The target is a bacterial TIR domain-containing protein, with this sequence: MCIAAFGSSAPPEEGKWRVARLNVFVSFEFDKDENLRGSFYAQAKRHTRHRIGDYSLSEAYKAREWKAKAKAAIRRCDAVVVLIGEDTHNAPGVRTEVDIAQSLGKPILQVRPQKRSYPGLHWLDDPIPWKWERIEDWLDEL

The starting design is a 66-residue minibinder: QSIFEIKKKEIYDKIFDQLEKEVPEYFSSGDYDDVPEEINKKFGKRYKQLLKKYGKLFEKFVKENQ

A model of the two together, with the target as the first chain:
């Protein structure tokens, strides 16, 4: 799983009214929340103007190399979104990606499916409901 | 931009293009719980199948280009 490279190549001019398109890194627990990731990316195709990239590296790499590659990917992103599933608050890969994002000063949003009470990472701002209107508003105000 | 990054992007585009053809209702929803349970199950099952299929193709591509 990589890469915002498609979105970062010399893109065509966006039009006369220009609000910057953001690159968003998505963090999730690969072993348990692959469906959340799939749902998020599918919905993004119709609900956001921002690039929701394939920047999460936690699923594909050995621990040594994936951390360095995750840091490089997060550095190139404007924001990080954490998808909150049942056990995300205990996921070492997610914790590492969030720690990297905080060290690089990246804004972090936690998103949780409605009608669930799974905890987020407790030191971050509380999760918002999984509604693309809310997610897009957050991205647009960065 | 490495050839692996380009290939991975191509694969994801193919996966989500196919999912949109098969489960278009899921792409219209802006809310996680807005979709009937049977559509959620259909999407999840196909997504996992496509990830497995194209994951094998990507591994082959990596071996052939090392």
């Amino acid at each position: 799983m990589c890469i915002a490279a498609f979105g970062s190549s010399a893109p065509p001019e966006e039009g006369k009214w220009r609000v910057a398109r953001l690159n968003v890194f998505v963090s999730f627990e690969f072993d348990k929340d692959e469906n959340l990731r799939g749902s998020f990316y599918a919905q993004a195709k119709r609900h956001t103007r921002h690039r929701i990239g394939d920047y999460s590296l936690s699923e594909a790499y050995k621990a040594r190399e994936w951390k360095a590659k995750a840091k490089a990917a997060i550095r190139r992103c404007d924001a990080v979104v954490v998808l909150i599933g049942e056990d995300t608050h205990n996921a070492p890969g997610v914790r590492t990606e969030v720690d990297i994002a905080q060290s690089l000063g990246k804004p972090i949003l936690q998103v949780r499916p409605q009608k669930r009470s799974y905890p987020g990472l407790h030191w971050l701002d509380d999760p918002i409901p999984w509604k693309w209107e809310r997610i897009e508003d957050w991205l647009d105000e960065l | 931009q490495s050839i692996f990054e380009i290939k991975k992007k191509e694969i994801y585009d193919k996966i989500f293009d196919q999912l949109e053809k098969e489960v278009p209702e899921y792409f219209s929803s802006g809310d996680y719980d807005d979709v009937p349970e049977e559509i959620n199950k259909k999407f999840g099952k196909r997504y996992k199948q496509l990830l497995k299929k194209y994951g094998k193709l990507f591994e082959k591509f990596v071996k052939e280009n090392q």

The site centres on a helical stretch of the target from E34 to H47, where small G38, S39 and A42 lie among larger, often charged neighbours. Around it are loops carrying D54, Y55 and L57, P113 to R116, and W130 and K131. All structures and effects on binding here are computed estimates, and none has been measured. Each variant is made from the best design so far, the incumbent, and compared with it.

Do Q1D and D33Y together make the binder bind better? No, predicted binding falls sharply, and no reliable pose emerges. Binder Q1 has no lasting contact, whereas D33, in a loop, hydrogen-bonds to the backbone of target Q114 and forms a salt bridge with R116. Losing that carboxylate is the likelier cause, but the substitutions are not tested separately.

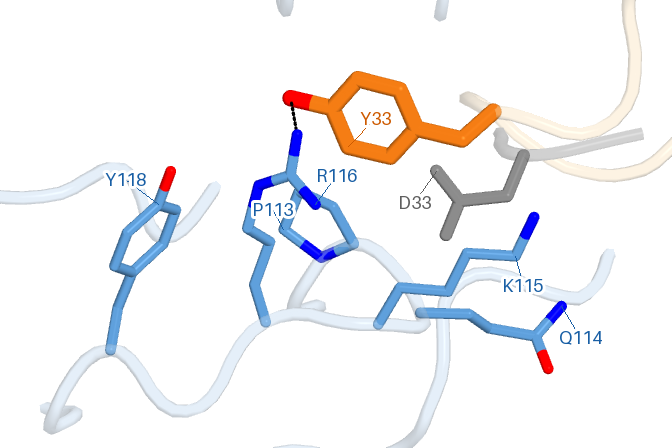
D33Y beside target Q114 and R116, with the old side chain gray, the new one orange and target residues blue. These views use one predicted model apiece and draw its polar contacts as dashes; a bond that most other predictions lack is treated as absent in the text.

Can we make F43V without losing binding? No, binding is expected to drop steeply, leaving the pose uncertain. F43, in the binder's third helix, lies against target G38, S39 and A42. Such small residues leave room for a broad ring, and valine probably cannot reach across them.

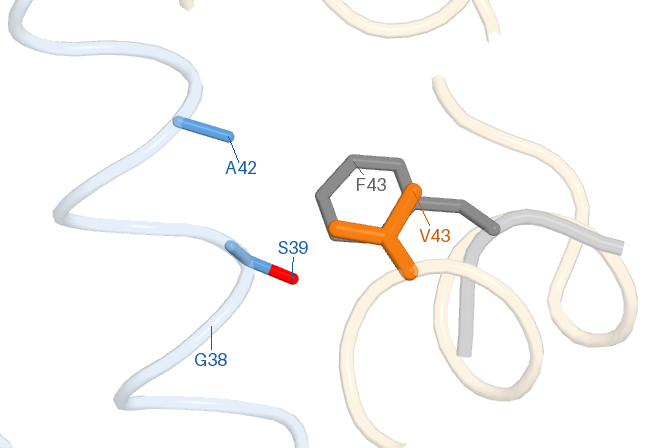
F43V facing target G38, S39 and A42.

Is the binder worse than the incumbent after Y47L? Yes, it is predicted to bind far worse and cannot be placed with confidence. Y47, a turn further along the third helix, rests on target E34 and G38. The starting design appears to need something from this ring that leucine does not supply.

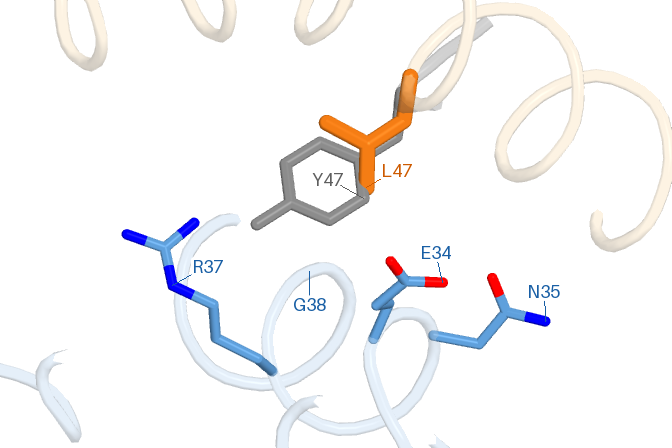
Y47L near target E34, R37 and G38.

Do F27W and D31Y weaken or strengthen the grip? They greatly weaken the modelled grip, and no dependable pose remains. F27, in the binder's second helix, sits against target A42, K45 and R46, while the backbone of binder loop residue D31 hydrogen-bonds to target Q43. Either larger side chain could crowd the interface, so neither takes the blame alone.

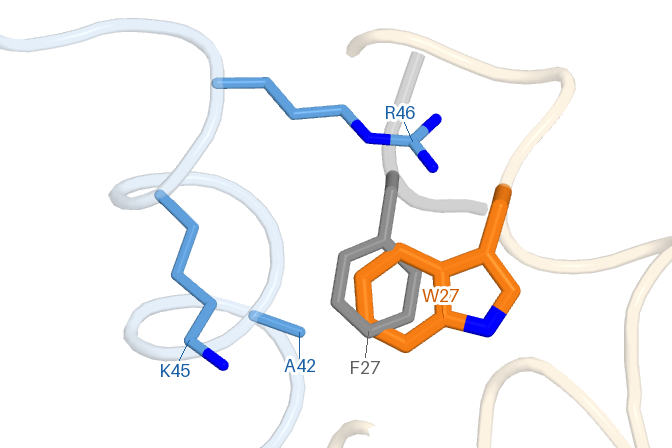
F27W beside target A42, K45 and R46.

Might the S29K variant bind more poorly? Yes, much poorer binding is expected, with no trustworthy pose. Binder loop residue S29 hydrogen-bonds to target Q43 through its backbone, which lysine could also do, so that contact does not explain the result. A positive charge may be unwelcome near target K45 and R46.

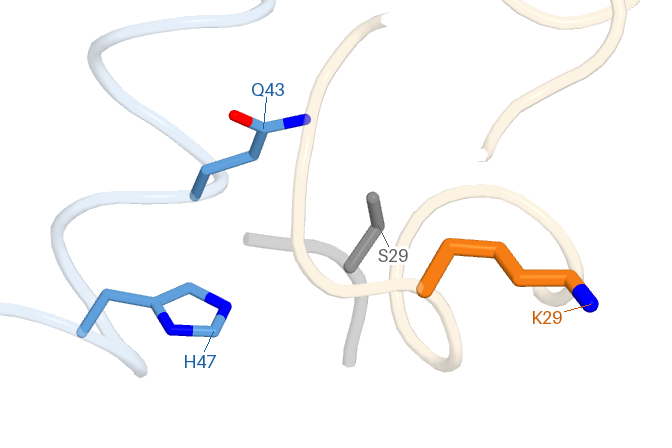
S29K near target Q43 and H47.

What is the verdict on D31S? It is predicted to be beneficial, and this variant becomes the incumbent. Serine keeps the loop's backbone hydrogen bond to target Q43 and adds contact with K131. Elsewhere, binder K8 and Y12 meet target Y55, while binder G30 loses its bond to target H47. A small, neutral side chain may let the loop settle more comfortably.

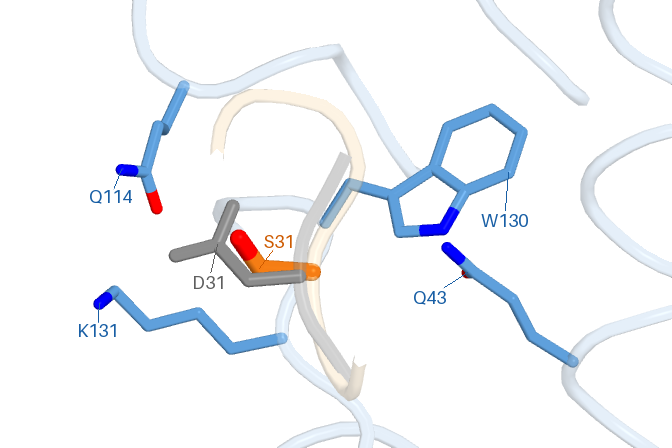
D31S among target Q43, W130 and K131.

Does K8E improve binding? No, predicted binding stays about the same. In the binder's first helix, lysine leans on target Y55 and L57; glutamate keeps the L57 contact and hydrogen-bonds to the backbone of L57 and S58. Polar contacts also appear with target R37 and R76, but binder D33 loses its bonds to target Q114 and K115, so gains and losses may cancel.

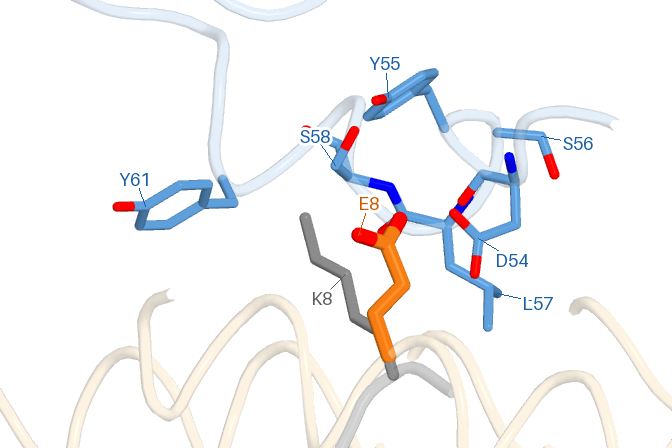
K8E beside target Y55, L57 and S58.

Is Y26V safe to make without losing binding? Yes, binding is predicted to improve greatly, and Y26V joins D31S in the incumbent. In the binder's second helix, tyrosine touches and hydrogen-bonds to target S39. Valine keeps the touch, gives up that bond and gains a backbone hydrogen bond to target Q43. The smaller side chain plausibly lets the main chain seat better, outweighing the contacts that binder K8 and Y12 lose with target Y55.

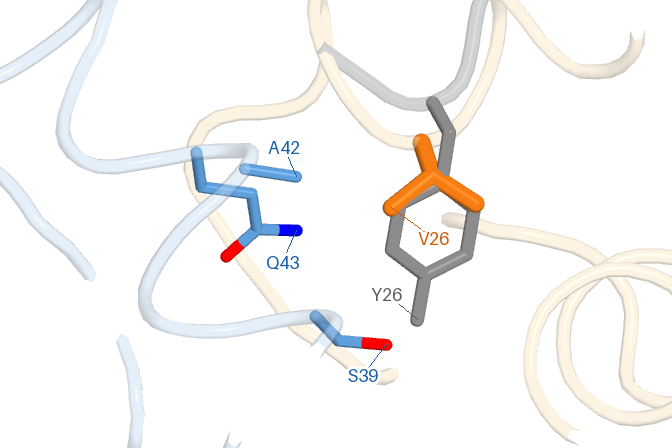
Y26V facing target S39, A42 and Q43.

Does Y47L make this incumbent a worse binder? No, it is predicted to bind about the same. Tyrosine here rests on target E34 and G38 and hydrogen-bonds to R37, whereas leucine only grazes the surface. Meanwhile binder Y12 gains contacts with target Y55 and S56. The same substitution is very costly in the starting design, which suggests that D31S and Y26V make the ring less necessary.

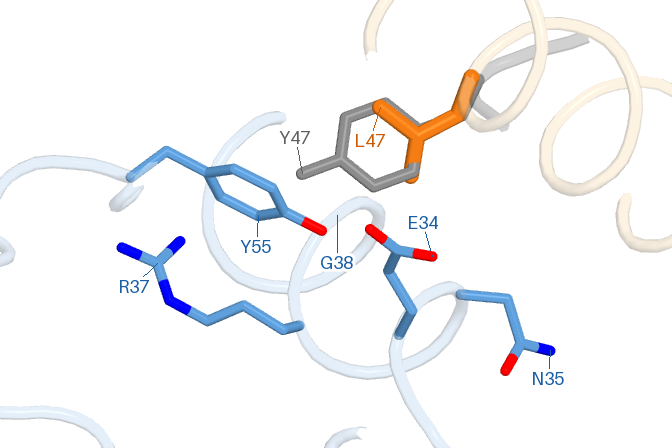
Y47L near target E34, R37, G38 and Y55.

Does I11Y loosen or tighten the grip? Neither, the computed grip is essentially unchanged. At this position in the binder's first helix, neither side chain makes lasting contact with the target, so the added ring seems to have nothing to work on.

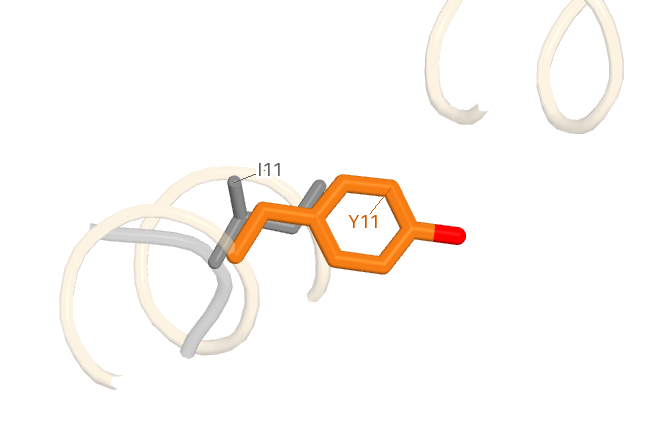
I11Y, with no target residue close enough to draw.

Should we expect poorer binding from S28E? No, predicted binding is similar. This residue in the binder's second helix hydrogen-bonds to target H47 through its backbone, and glutamate does so just as serine does. Binder F27 gains contact with target R46, to no evident advantage.

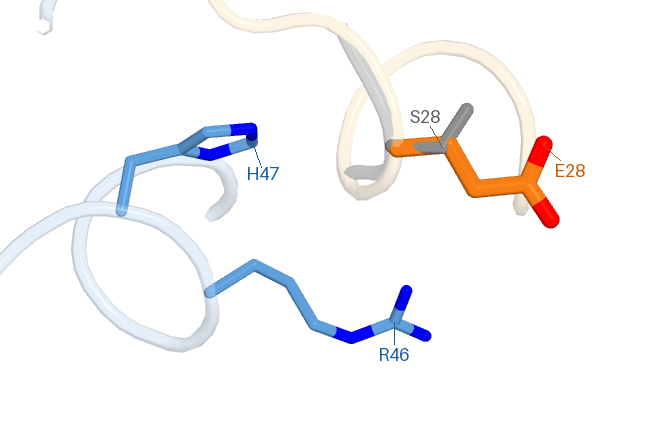
S28E beside target R46 and H47.

How does Y12F fare? It is neutral in the prediction. Removing the hydroxyl shifts this first-helix ring's contact from target D54 to S56, apparently an even trade along the same loop.

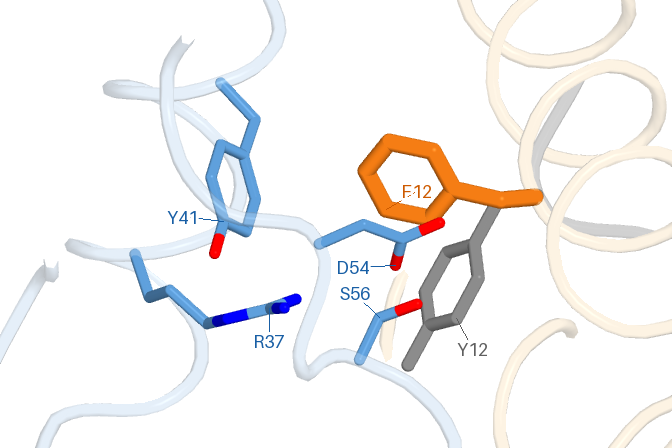
Y12F near target Y41, D54 and S56.

Do E20R and L51M give better binding? No, computed binding hardly moves. In the binder's first helix, E20 forms a salt bridge with target R46, while arginine merely brushes K45. In the third helix, L51 rests on target E34, which methionine only skims. Binder K48 picks up contact with target E34, and binder F16 loses target K45. The salt bridge looks dispensable, at least in this pairing.

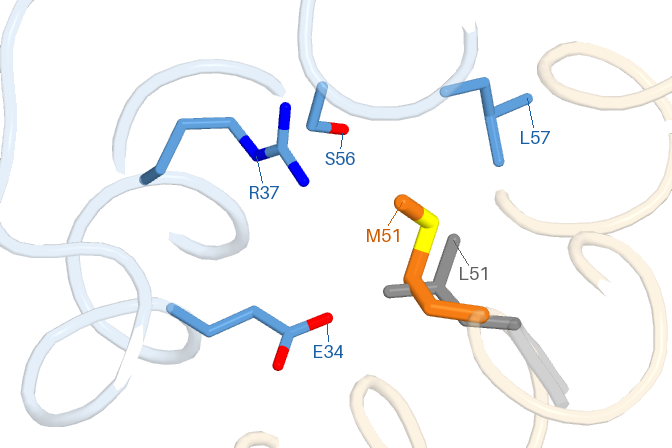
L51M near target E34 and S56.

Can we introduce S29Y and keep binding? Yes, binding is expected to hold steady. This binder loop position retains its backbone hydrogen bond to target H47 and adds another to Q43. Bulk alone therefore seems a poor explanation for the S29K result, although that substitution is made on a different incumbent.

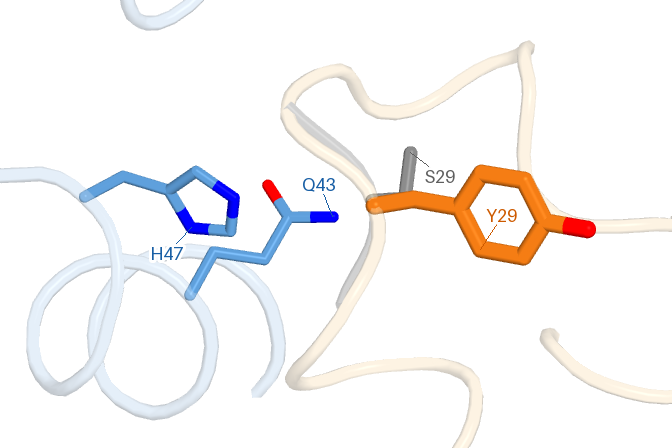
S29Y beside target Q43 and H47.

Is the S31Y variant a worse binder than the incumbent? Yes, it is predicted to be far worse. Tyrosine keeps serine's contacts with target Q43 and K131, but binder V26 loses its backbone bond to Q43 as binder S29 gains one. The ring may push the loop out of its preferred seating, and new contacts with target D54 and L57 do not make up for it.

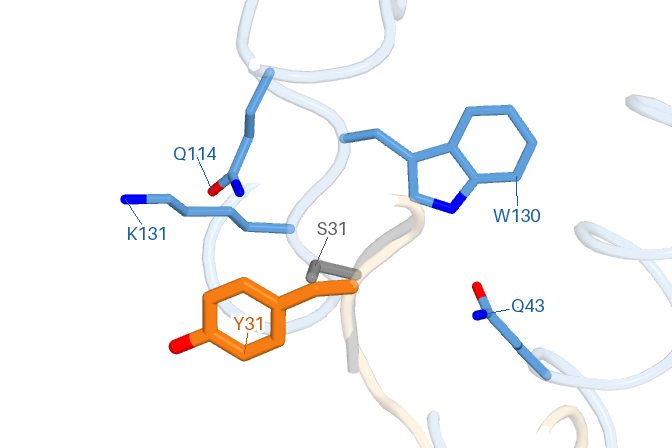
S31Y among target Q43, W130 and K131.

Does Y47G weaken or strengthen the hold on the target? It weakens the modelled hold severely. The contacts with target E34, R37 and G38 vanish, the pose shifts, and binder E20 loses its salt bridge to target R46, though binder S31 gains a bond to target W130. Since this incumbent tolerates leucine here, glycine may leave too large a gap or make the third helix too flexible.

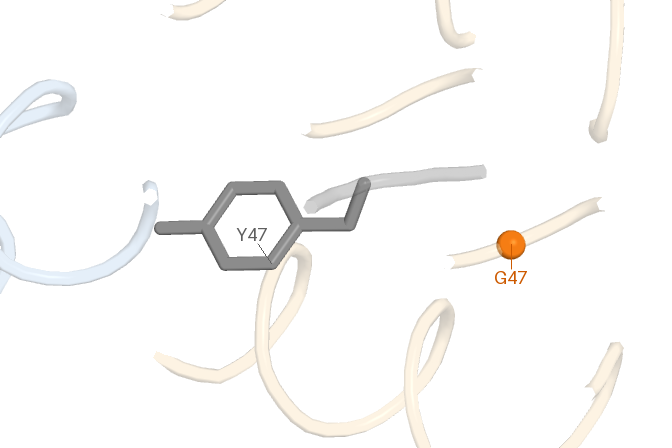
Y47G, with the old binder laid onto the new pose and no target residue close enough to draw.

Might Y32F reduce binding? No, similar binding is expected. In the binder's loop, either ring nestles among target L36, S39, P113 and W130, and phenylalanine adds a backbone-to-backbone hydrogen bond with W130. This largely hydrophobic patch seems to have little use for the hydroxyl.

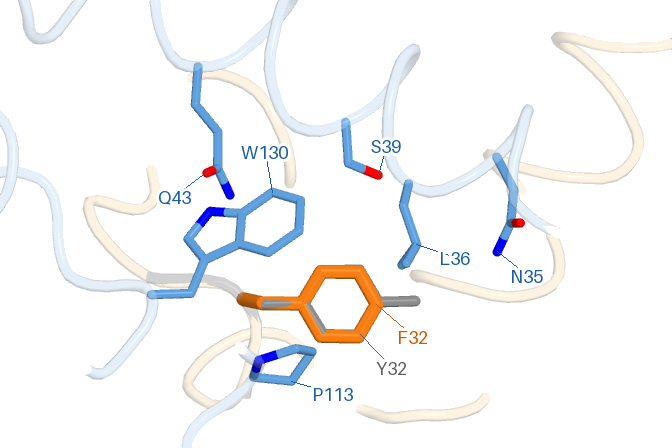
Y32F among target L36, S39, P113 and W130.

What is the verdict on Y12I with Y47L? The pair is predicted to be beneficial, and both substitutions enter the incumbent. Binder Y12 touches target D54, whereas isoleucine fits against the more hydrophobic Y41, Y55 and L57. Binder F16 and L51 also gain target Y55, and binder F58 reaches target L57. Leucine at 47 again trades tyrosine's contacts for a light touch. Because Y47L alone is neutral on the same incumbent, the gain points to Y12I, though it may depend on having leucine alongside.

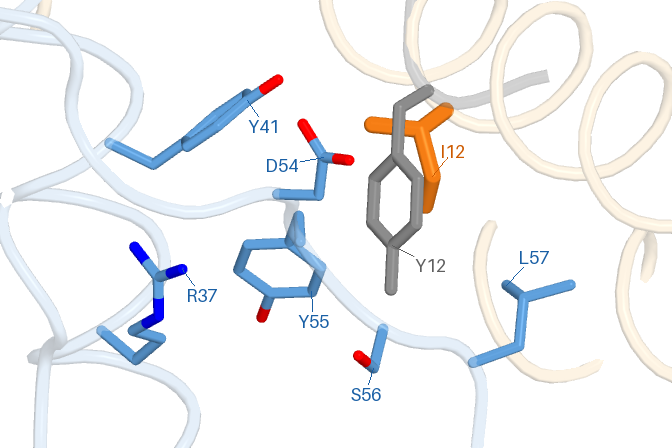
Y12I near target Y41, D54, Y55 and L57.

Do S31Y and D33Q make the binder bind better? No, it is predicted to bind worse. Binder D33 lies along target P113 to K115 and hydrogen-bonds to the backbone of Q114 and K115, while glutamine makes no lasting contact. Tyrosine at 31 keeps serine's contacts, but binder V26 again loses its bond to target Q43. S31Y is harmful alone on the previous incumbent, so the share due to D33Q is unclear.

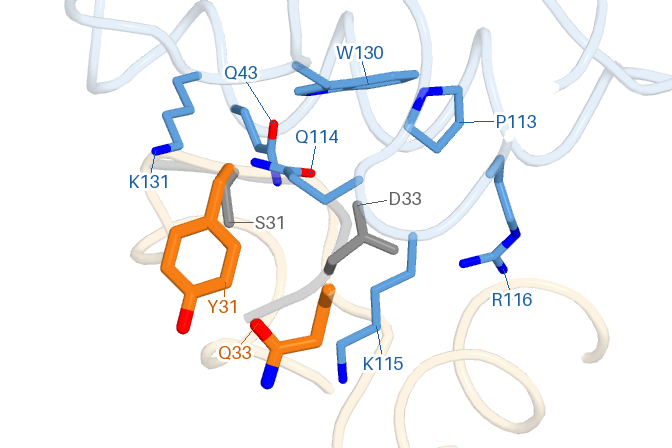
D33Q and S31Y near target Q43, Q114, K115 and K131.

The best design overall carries Y12I, Y26V, D31S and Y47L. It has a confidently modelled interface and is predicted to bind far better than the start.

Its sequence is: QSIFEIKKKEIIDKIFDQLEKEVPEVFSSGSYDDVPEEINKKFGKRLKQLLKKYGKLFEKFVKENQ

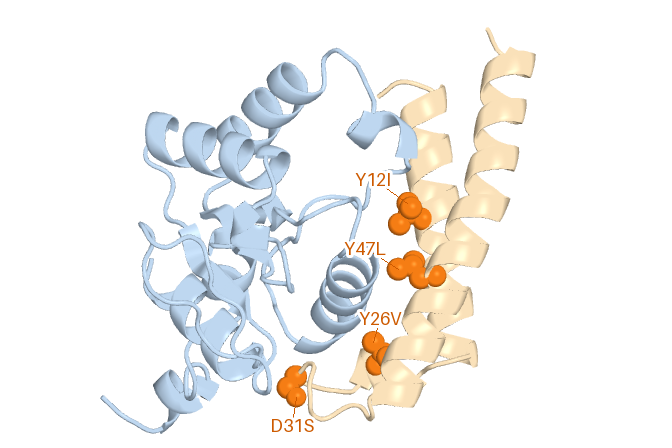
The final complex, with the target pale blue, the binder pale orange and side chains that differ from the start as orange spheres.

What, then, does this target want from a binder? The predictions favor broad hydrophobic side chains over the target helix around G38, S39 and A42, supplied by binder F16, F27 and F43, although only F43 is tested alone. Beside them, they favor an aliphatic residue at binder position 12, with isoleucine meeting target Y41, Y55 and L57 when leucine occupies binder position 47.

From binder positions 26 to 31, the backbone supplies hydrogen bonds to target Q43, H47 and W132, and the predictions favor compact side chains at either end: valine at 26 and serine at 31. Either tyrosine or phenylalanine serves at binder position 32. Aspartate at 33 suits the target backbone at Q114 and K115, though its contribution is never isolated. Binder positions 8, 11 and 28 tolerate the substitutions tried.

The predictions argue against tyrosine at binder position 31, glycine at 47 and, at least in the starting design, valine at 43 and lysine at 29. They also favor judging each substitution in context, since leucine at 47 is very costly at the start yet acceptable once V26 and S31 are in place.